# Substitutions in a minibinder against a bacterial oxidoreductase

The target is an NADP-dependent oxidoreductase domain-containing protein from a Gammaproteobacteria bacterium.

Target sequence: MPLLGLGTWAAQPGGETRDAVAFALETGYRHIDTAKMYGNEQDVGEAVRQSSIPRQEIFVTTKLWDSDQGYQTAHDAFDRSMDQLGLEYIDLYLIHWPVEKLRNDSWRALNNIKESGRTRSIGVSNFSHKHLQELYSIQIYSL

Starting binder: MRERKLAKGWLTLAEVRAMMRDIVAAGLRETFVDFLKPREIDGEKRYGVVLTLRIDEDVEEPAYRALAARLRERFGLERP

Computed backbone of the complex, before any changes:
Amino acid sequence: MPLLGLGTWAAQPGGETRDAVAFALETGYRHIDTAKMYGNEQDVGEAVRQSSIPRQEIFVTTKLWDSDQGYQTAHDAFDRSMDQLGLEYIDLYLIHWPVEKLRNDSWRALNNIKESGRTRSIGVSNFSHKHLQELYSIQIYSL
Amino acid sequence: MRERKLAKGWLTLAEVRAMMRDIVAAGLRETFVDFLKPREIDGEKRYGVVLTLRIDEDVEEPAYRALAARLRERFGLERP
Repeated sequence: MPLLGLGTWAAQPGGETRDAVAFALETGYRHIDTAKMYGNEQDVGEAVRQSSIPRQEIFVTTKLWDSDQGYQTAHDAFDRSMDQLGLEYIDLYLIHWPVEKLRNDSWRALNNIKESGRTRSIGVSNFSHKHLQELYSIQIYSL
Repeated sequence: MRERKLAKGWLTLAEVRAMMRDIVAAGLRETFVDFLKPREIDGEKRYGVVLTLRIDEDVEEPAYRALAARLRERFGLERP
């Protein structure tokens, strides 16, 4: 994972997001971080696709939002994120926040998405130590 | 991964671009620049920015603090 990254949390949809991502890539950033909740995945995807930097050198992260958590809903949300990005794959797909009762189902969906090759890695964001312990127990069982 | 916020403020687009160039020129690679919604401040459109250190270990933390101090001074950014 490239360590120098651009977070697009507050970048407006449209030209501002495209220009910010294009400038970041031109300047030497190689990690672009977006999320479904940011509403700018289409603009991020456009800037990545239009860049002269080879796609394999760009690390793209997006995130599953709270209202999309669940097994089938996470799969559907991922498909919509990929449609917005217009990329064949992303590098990292994260659960944005832990959601009671649904996060294990979301994690199962993310594992299936990783196995499909459409995301290279999966992970979590804003999880506490307790939430991580729960995921570790699920991961161990899957081995 | 650990996050440590180092600086925040409200910058014009030109200042954001200058700050991003300074970060790259410093050669310190474990930073994120996050944007907040733009606001009009003193008749100018300004973007909220947060400079964050994101690393798995505390290697070279003094260098990142020194960079943050220089950026805070040059761009009028605050401690978070």

All structures and effects on binding described here came from computer prediction, and none was measured in a laboratory.

1. Mutant T31A versus the starting binder: predicted to bind better. This position, in the binder's second strand, made a backbone hydrogen bond to target Gly5 as either threonine or alanine. Elsewhere, binder Met1 gained packing against target Leu3 and the backbone of binder Met20 bonded to target Tyr29, while binder Arg54 lost its salt bridge to target Asp33. A smaller side chain may have let the strand settle differently. This mutant became the template, the design on which further substitutions were made.

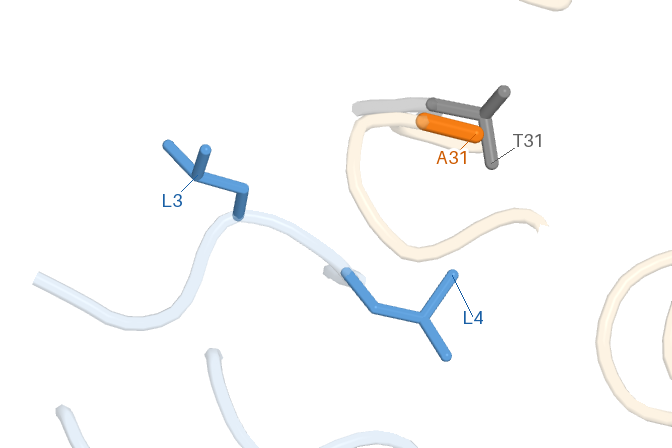
T31A beside target Leu3 and Leu4, with the old side chain in gray, the new one in orange and target residues in blue. Here and below, any dashes link polar atoms that lie close in one sampled model; the text follows the consensus of the predictions, so the two can differ.

2. Against the target, the mutant with R29P and A31T was predicted to perform worse than the template. In the loop before the binder's second strand, proline replaced a backbone bond to target Leu4 with packing on target Leu3. The restored threonine bonded through its backbone to target Leu3 and Gly5, but the gains of the first mutant disappeared. Either substitution could have been responsible, and neither was kept.

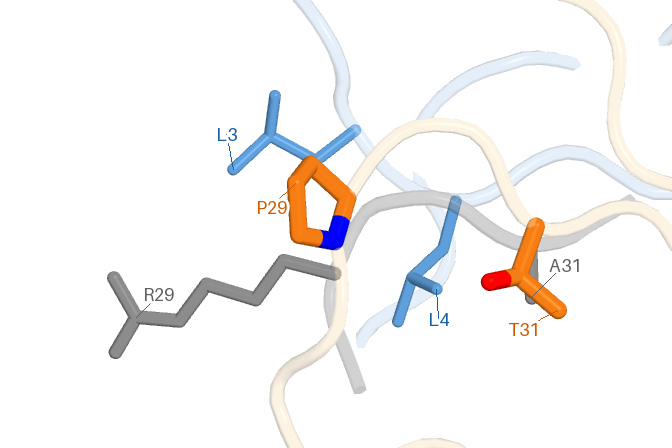
A31T and R29P with target Leu3 and Leu4.

3. Next the binder carried R17K and F35L, and it outperformed the template in predicted binding. Lys17, in the binder's first helix, still rested on target Phe23 and added a salt bridge to target Asp19. Binder Leu35 preserved the packing on target Leu6 and extended its backbone bonding from target Gly7 to Trp9 and Ala10. Better charge pairing or a closer-lying strand could explain the gain. Both substitutions entered the template.

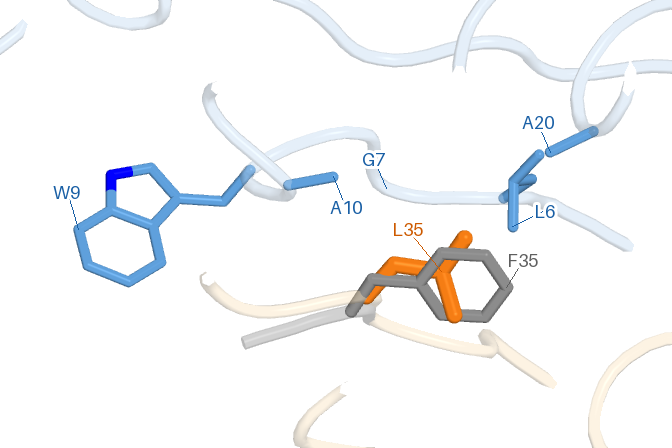
F35L among target Leu6, Gly7, Trp9, Ala10 and Ala20.

4. The prediction for R29P alone was weaker binding. Binder Arg29 had only brushed the target in this template, and proline made a backbone bond to target Leu4. However, the neighboring binder residues Glu30 and Ala31 lost their hold on target Leu3, and binder Lys17 lost its salt bridge. The rigid ring probably suited the entry to the strand poorly, so arginine stayed.

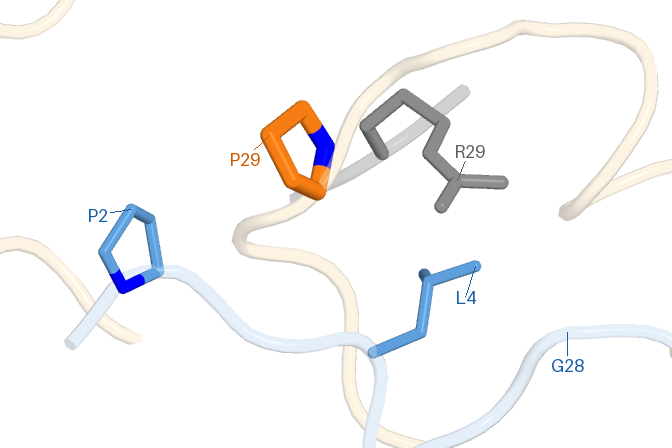
R29P near target Pro2, Leu4 and Gly28.

5. Carrying A31V and F32Y, the binder was impaired in predicted binding relative to the template. Binder Val31 gave up alanine's backbone bonds to target Leu3 and Gly5. Next door, Tyr32 still lay across target Gly5, Leu6 and Gly7 and hydrogen-bonded to target Asp33, but no longer packed on target His31. The new polar contact seemingly could not offset the looser strand pairing, and the pair was dropped.

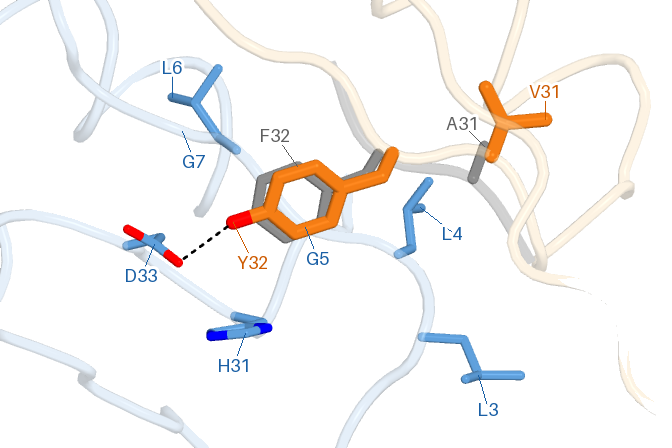
F32Y and A31V along target Leu3 through Gly7, with target His31 and Asp33.

6. Applied to the template, M20R with R29P strongly disfavored binding in the prediction, and no reliable bound arrangement emerged. Met20, in the binder's first helix, had nestled against target Phe23, Ala24 and Tyr29. Burying a charge in that greasy patch would be costly, which may explain why this rejected mutant fared so much worse than R29P alone.

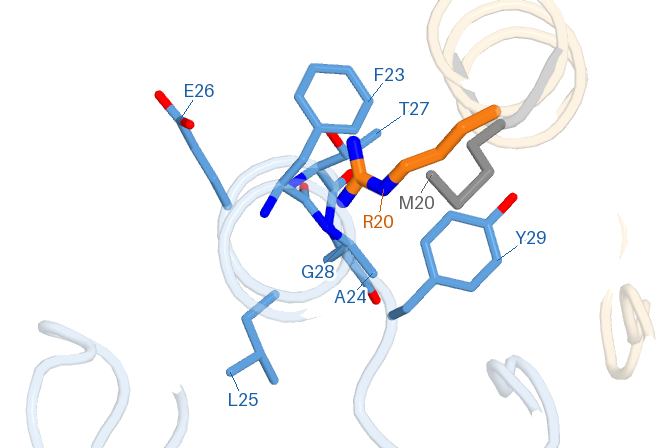
M20R laid onto the earlier design's pose, beside target Phe23 through Tyr29.

7. Mutant V24A plus D34G versus the template: predicted to bind better. Val24, in the binder's first helix, had packed on target Thr27 and Tyr29, which alanine only grazed. Binder position 34, in the second strand, skimmed target Gly7 both before and after. Meanwhile, binder Met20 reached target Leu6 and binder Val33 reached target Tyr29, although binder Phe32 left target His31. Trimming side chains may have let the nonpolar surfaces fit more snugly. Both substitutions were carried forward.

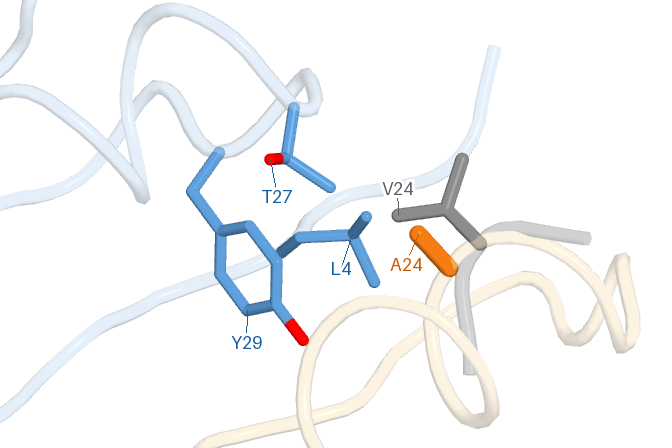
V24A facing target Leu4, Thr27 and Tyr29.

8. Against the target, the I23V and P38A mutant was expected to do worse than the template. Binder position 23, in the first helix, touched the target only lightly with either residue, and loop residue Ala38 lost proline's faint contact with target Ala10 and Ala11. Binder Met20 slipped off target Leu6, and binder Ala31 lost its bond to target Leu3. The original residues, which were retained, may have supported the interface indirectly.

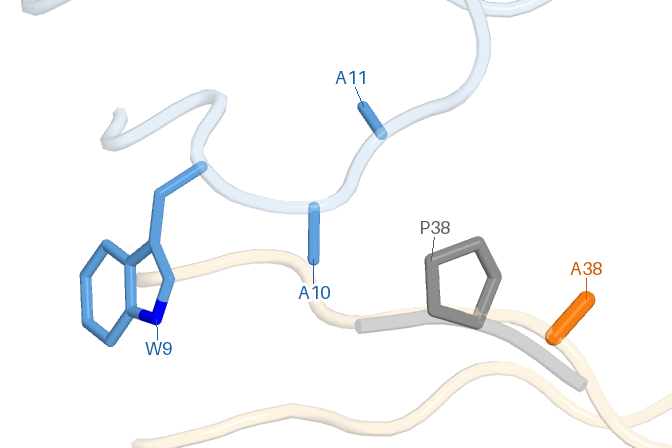
P38A near target Trp9, Ala10 and Ala11.

9. Here the binder carried A31V alone, and it fell short of the template in predicted binding. Valine kept the backbone bond to target Gly5 but lost the one to target Leu3, and new contacts with target Leu4 and Thr27 elsewhere did not compensate. Threonine and valine both branch at the beta carbon, and alanine had now beaten each in a single substitution. That suggested limited room here, and alanine remained.

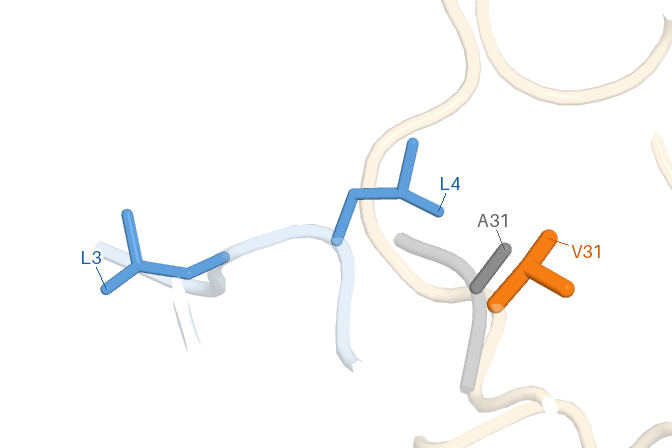
A31V beside target Leu3 and Leu4.

10. The forecast for M19L with G34D was much weaker binding. Position 19, in the binder's first helix, had no consistent target contact as either residue, and position 34 stayed at the fringe of target Gly7. Binder Met20 lost target Leu6 while binder Phe32 regained target His31, partly reversing the seventh mutant's changes. That hinted at a role for glycine, but the contacts did not explain so large a drop. The template stood.

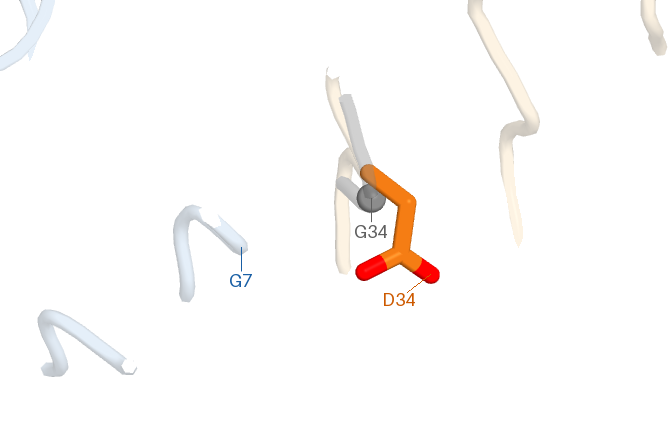
G34D next to target Gly7.

11. With M20L and R29N, the binder's modelled binding was poorer than the template's. Binder Leu20 held on to target Phe23 and Tyr29 but did not pack on target Leu6 or Ala24. Binder Asn29 lost arginine's backbone bond to target Leu3, as did binder Ala31. Leucine is nonpolar too, but may have lacked methionine's reach and flexibility. Neither substitution was adopted.

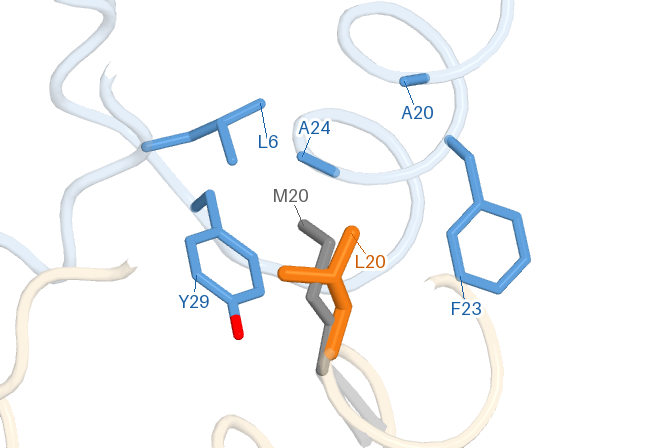
M20L among target Leu6, Ala20, Phe23, Ala24 and Tyr29.

12. Introduced into the template, L13F and F32W were computed to disfavor binding. In the binder's first helix, Phe13 spread beyond leucine's contact with target Glu16 to target Asp19 and Ala20. Binder Trp32 exchanged packing on target Gly7 for His31, and binder Lys45 stopped packing on target Glu16. The larger rings may have crowded their neighbors, and both were discarded.

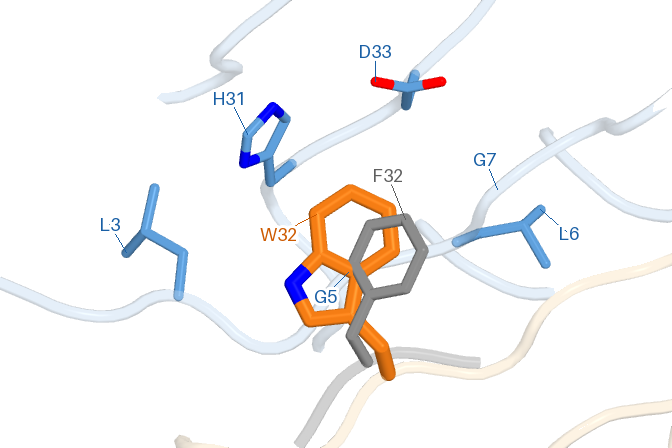
F32W with target Leu3, Gly5, Leu6, Gly7, His31 and Asp33.

13. Mutant L13I plus L35H versus the template: predicted to bind far worse. Binder Ile13 made no lasting target contact, and binder His35 lost leucine's packing on target Leu6 and its backbone bonds to target Gly7 and Trp9. The binder shifted position, and its Val33 also came off target Leu6. A polar ring plausibly fitted this nonpolar spot badly, though isoleucine may have contributed. Both leucines stayed.

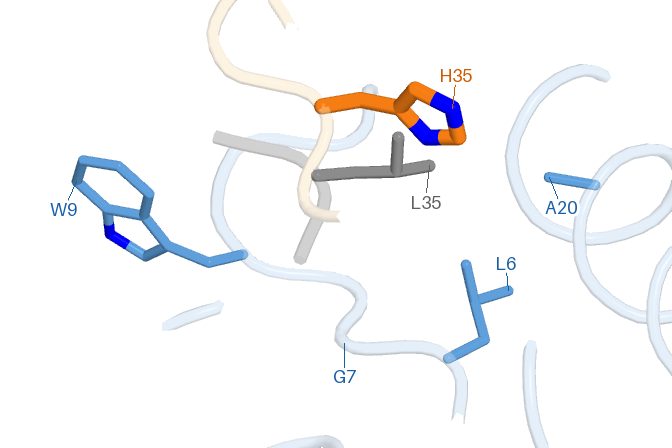
L35H with target Leu6, Gly7, Trp9 and Ala20.

14. Against the target, the E30F and L36I mutant performed worse than the template in the prediction. These positions flank the middle of the binder's second strand. Phe30 packed on target Leu3 just as glutamate had, and Ile36 packed on target Trp9, which leucine had scarcely met. Yet binder Leu35 lost its backbone bond to that tryptophan, and packing on target Glu16 thinned. The added packing apparently did not cover those losses, and the mutant was set aside.

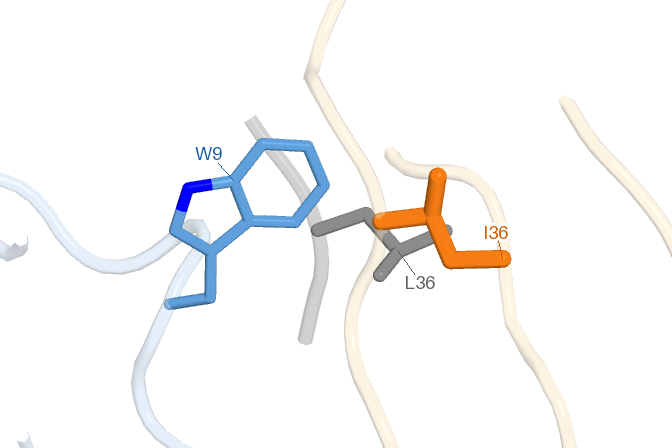
L36I beside target Trp9.

15. This time the binder carried V33P and K37S, and its predicted binding fell far below the template's. Binder Val33 had bonded to the backbone of target Gly5 and Gly7. Proline, which has no amide hydrogen to donate, lost the Gly5 bond along with packing on target Leu6, and binder Ala31 lost both its backbone bonds. Loop residue Ser37 of the binder gained a bond to the backbone of target Ala10, but broken strand pairing probably dominated. Neither was kept.

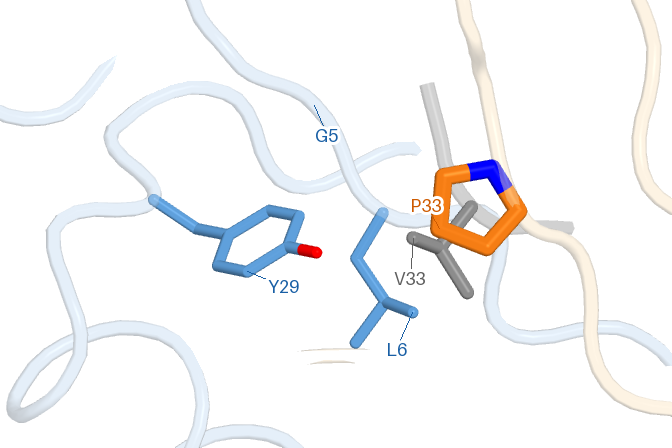
V33P with target Gly5, Leu6 and Tyr29.

16. The expectation for Y47K was weaker binding. Tyr47, in the binder's fourth strand, had hydrogen-bonded to target Glu16. Lysine offered an opposite charge to that glutamate, yet hardly reached it, and binder Leu13 lost its packing there too. The stiff ring likely positioned a hydrogen-bond donor better than a flexible chain could, so tyrosine was retained.

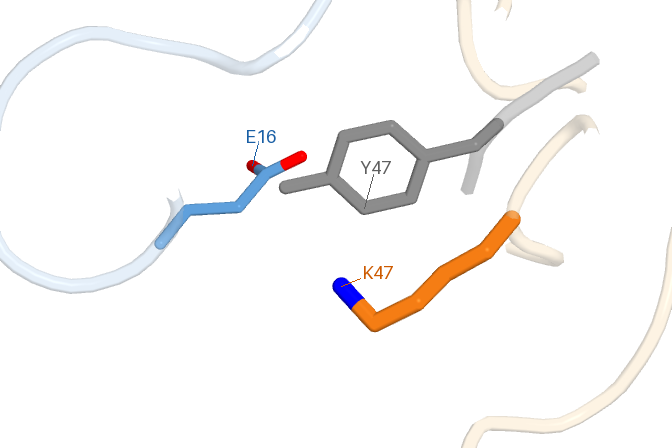
Y47K near target Glu16.

17. Bearing M20V and L36W, the binder was severely impaired in predicted binding compared with the template. Binder Val20 kept target Phe23, Ala24 and Tyr29 but, like leucine, missed target Leu6. Binder Trp36 packed on target Trp9, while binder Ala31 lost its bond to target Leu3. An underfilled patch or a bulky tryptophan could have hurt, though these modest contact changes did not account for the size of the loss. The template was unchanged.

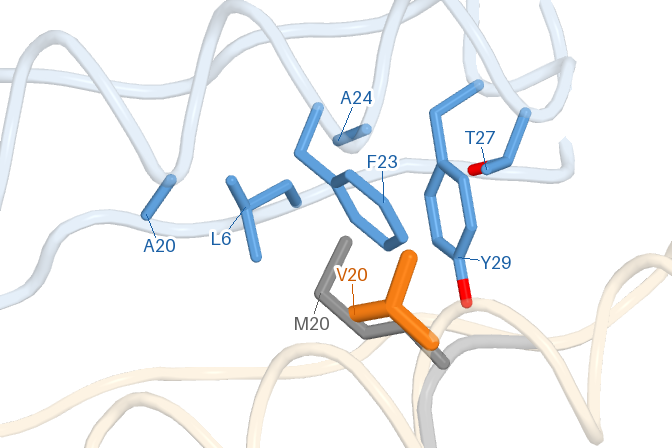
M20V among target Leu6, Ala20, Phe23, Ala24, Thr27 and Tyr29.

18. Applied to the template, M20Y and L35N were predicted to disfavor binding heavily, leaving no dependable bound structure. Both replaced binder residues that had packed on target Leu6. Tyrosine may have been too bulky and rigid for methionine's place, and asparagine too polar for leucine's, but their effects could not be separated. Both were rejected.

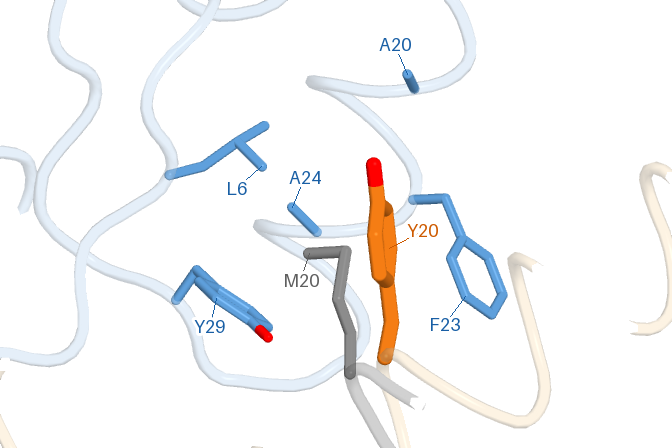
M20Y with target Leu6, Ala20, Phe23, Ala24 and Tyr29.

The best design overall was the seventh mutant, which combined R17K, V24A, T31A, D34G and F35L. It was predicted to bind far better than the starting binder, with a confidently modelled interface.

Final binder: MRERKLAKGWLTLAEVKAMMRDIAAAGLREAFVGLLKPREIDGEKRYGVVLTLRIDEDVEEPAYRALAARLRERFGLERP

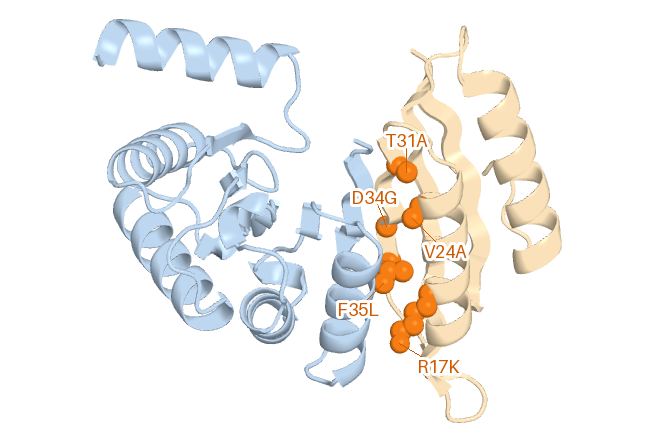
The whole final complex, with the target in pale blue, the binder in pale orange and side chains that differ from the start as orange spheres.

For this target, the predictions favored a binder strand paired backbone to backbone with the target's stretch from Leu3 to Trp9, chiefly through binder positions 31, 33 and 35. Small alanine suited position 31, and nonpolar valine and leucine at 33 and 35 covered target Leu6, with binder Phe32 lying across target Gly5 through Gly7. Alongside, the binder's helix did best with a long, flexible Met20 spanning target Leu6, Phe23, Ala24 and Tyr29, and with small Ala24 and Gly34 in the binder, which arrived together. Binder Lys17 paired with target Asp19, while binder Lys45 and Tyr47 supplied a salt bridge and a hydrogen bond to target Glu16.

The clearest things to avoid in the binder, each predicted to be worse in a single comparison, were proline at 29, beta-branched residues at 31 and lysine at 47. Paired substitutions also argued against replacing Met20, placing proline at 33, putting polar residues at 35 or enlarging Phe32. Extra contacts at the edges were a poor guide: the favored design kept both its strand pairing and its packing around target Leu6.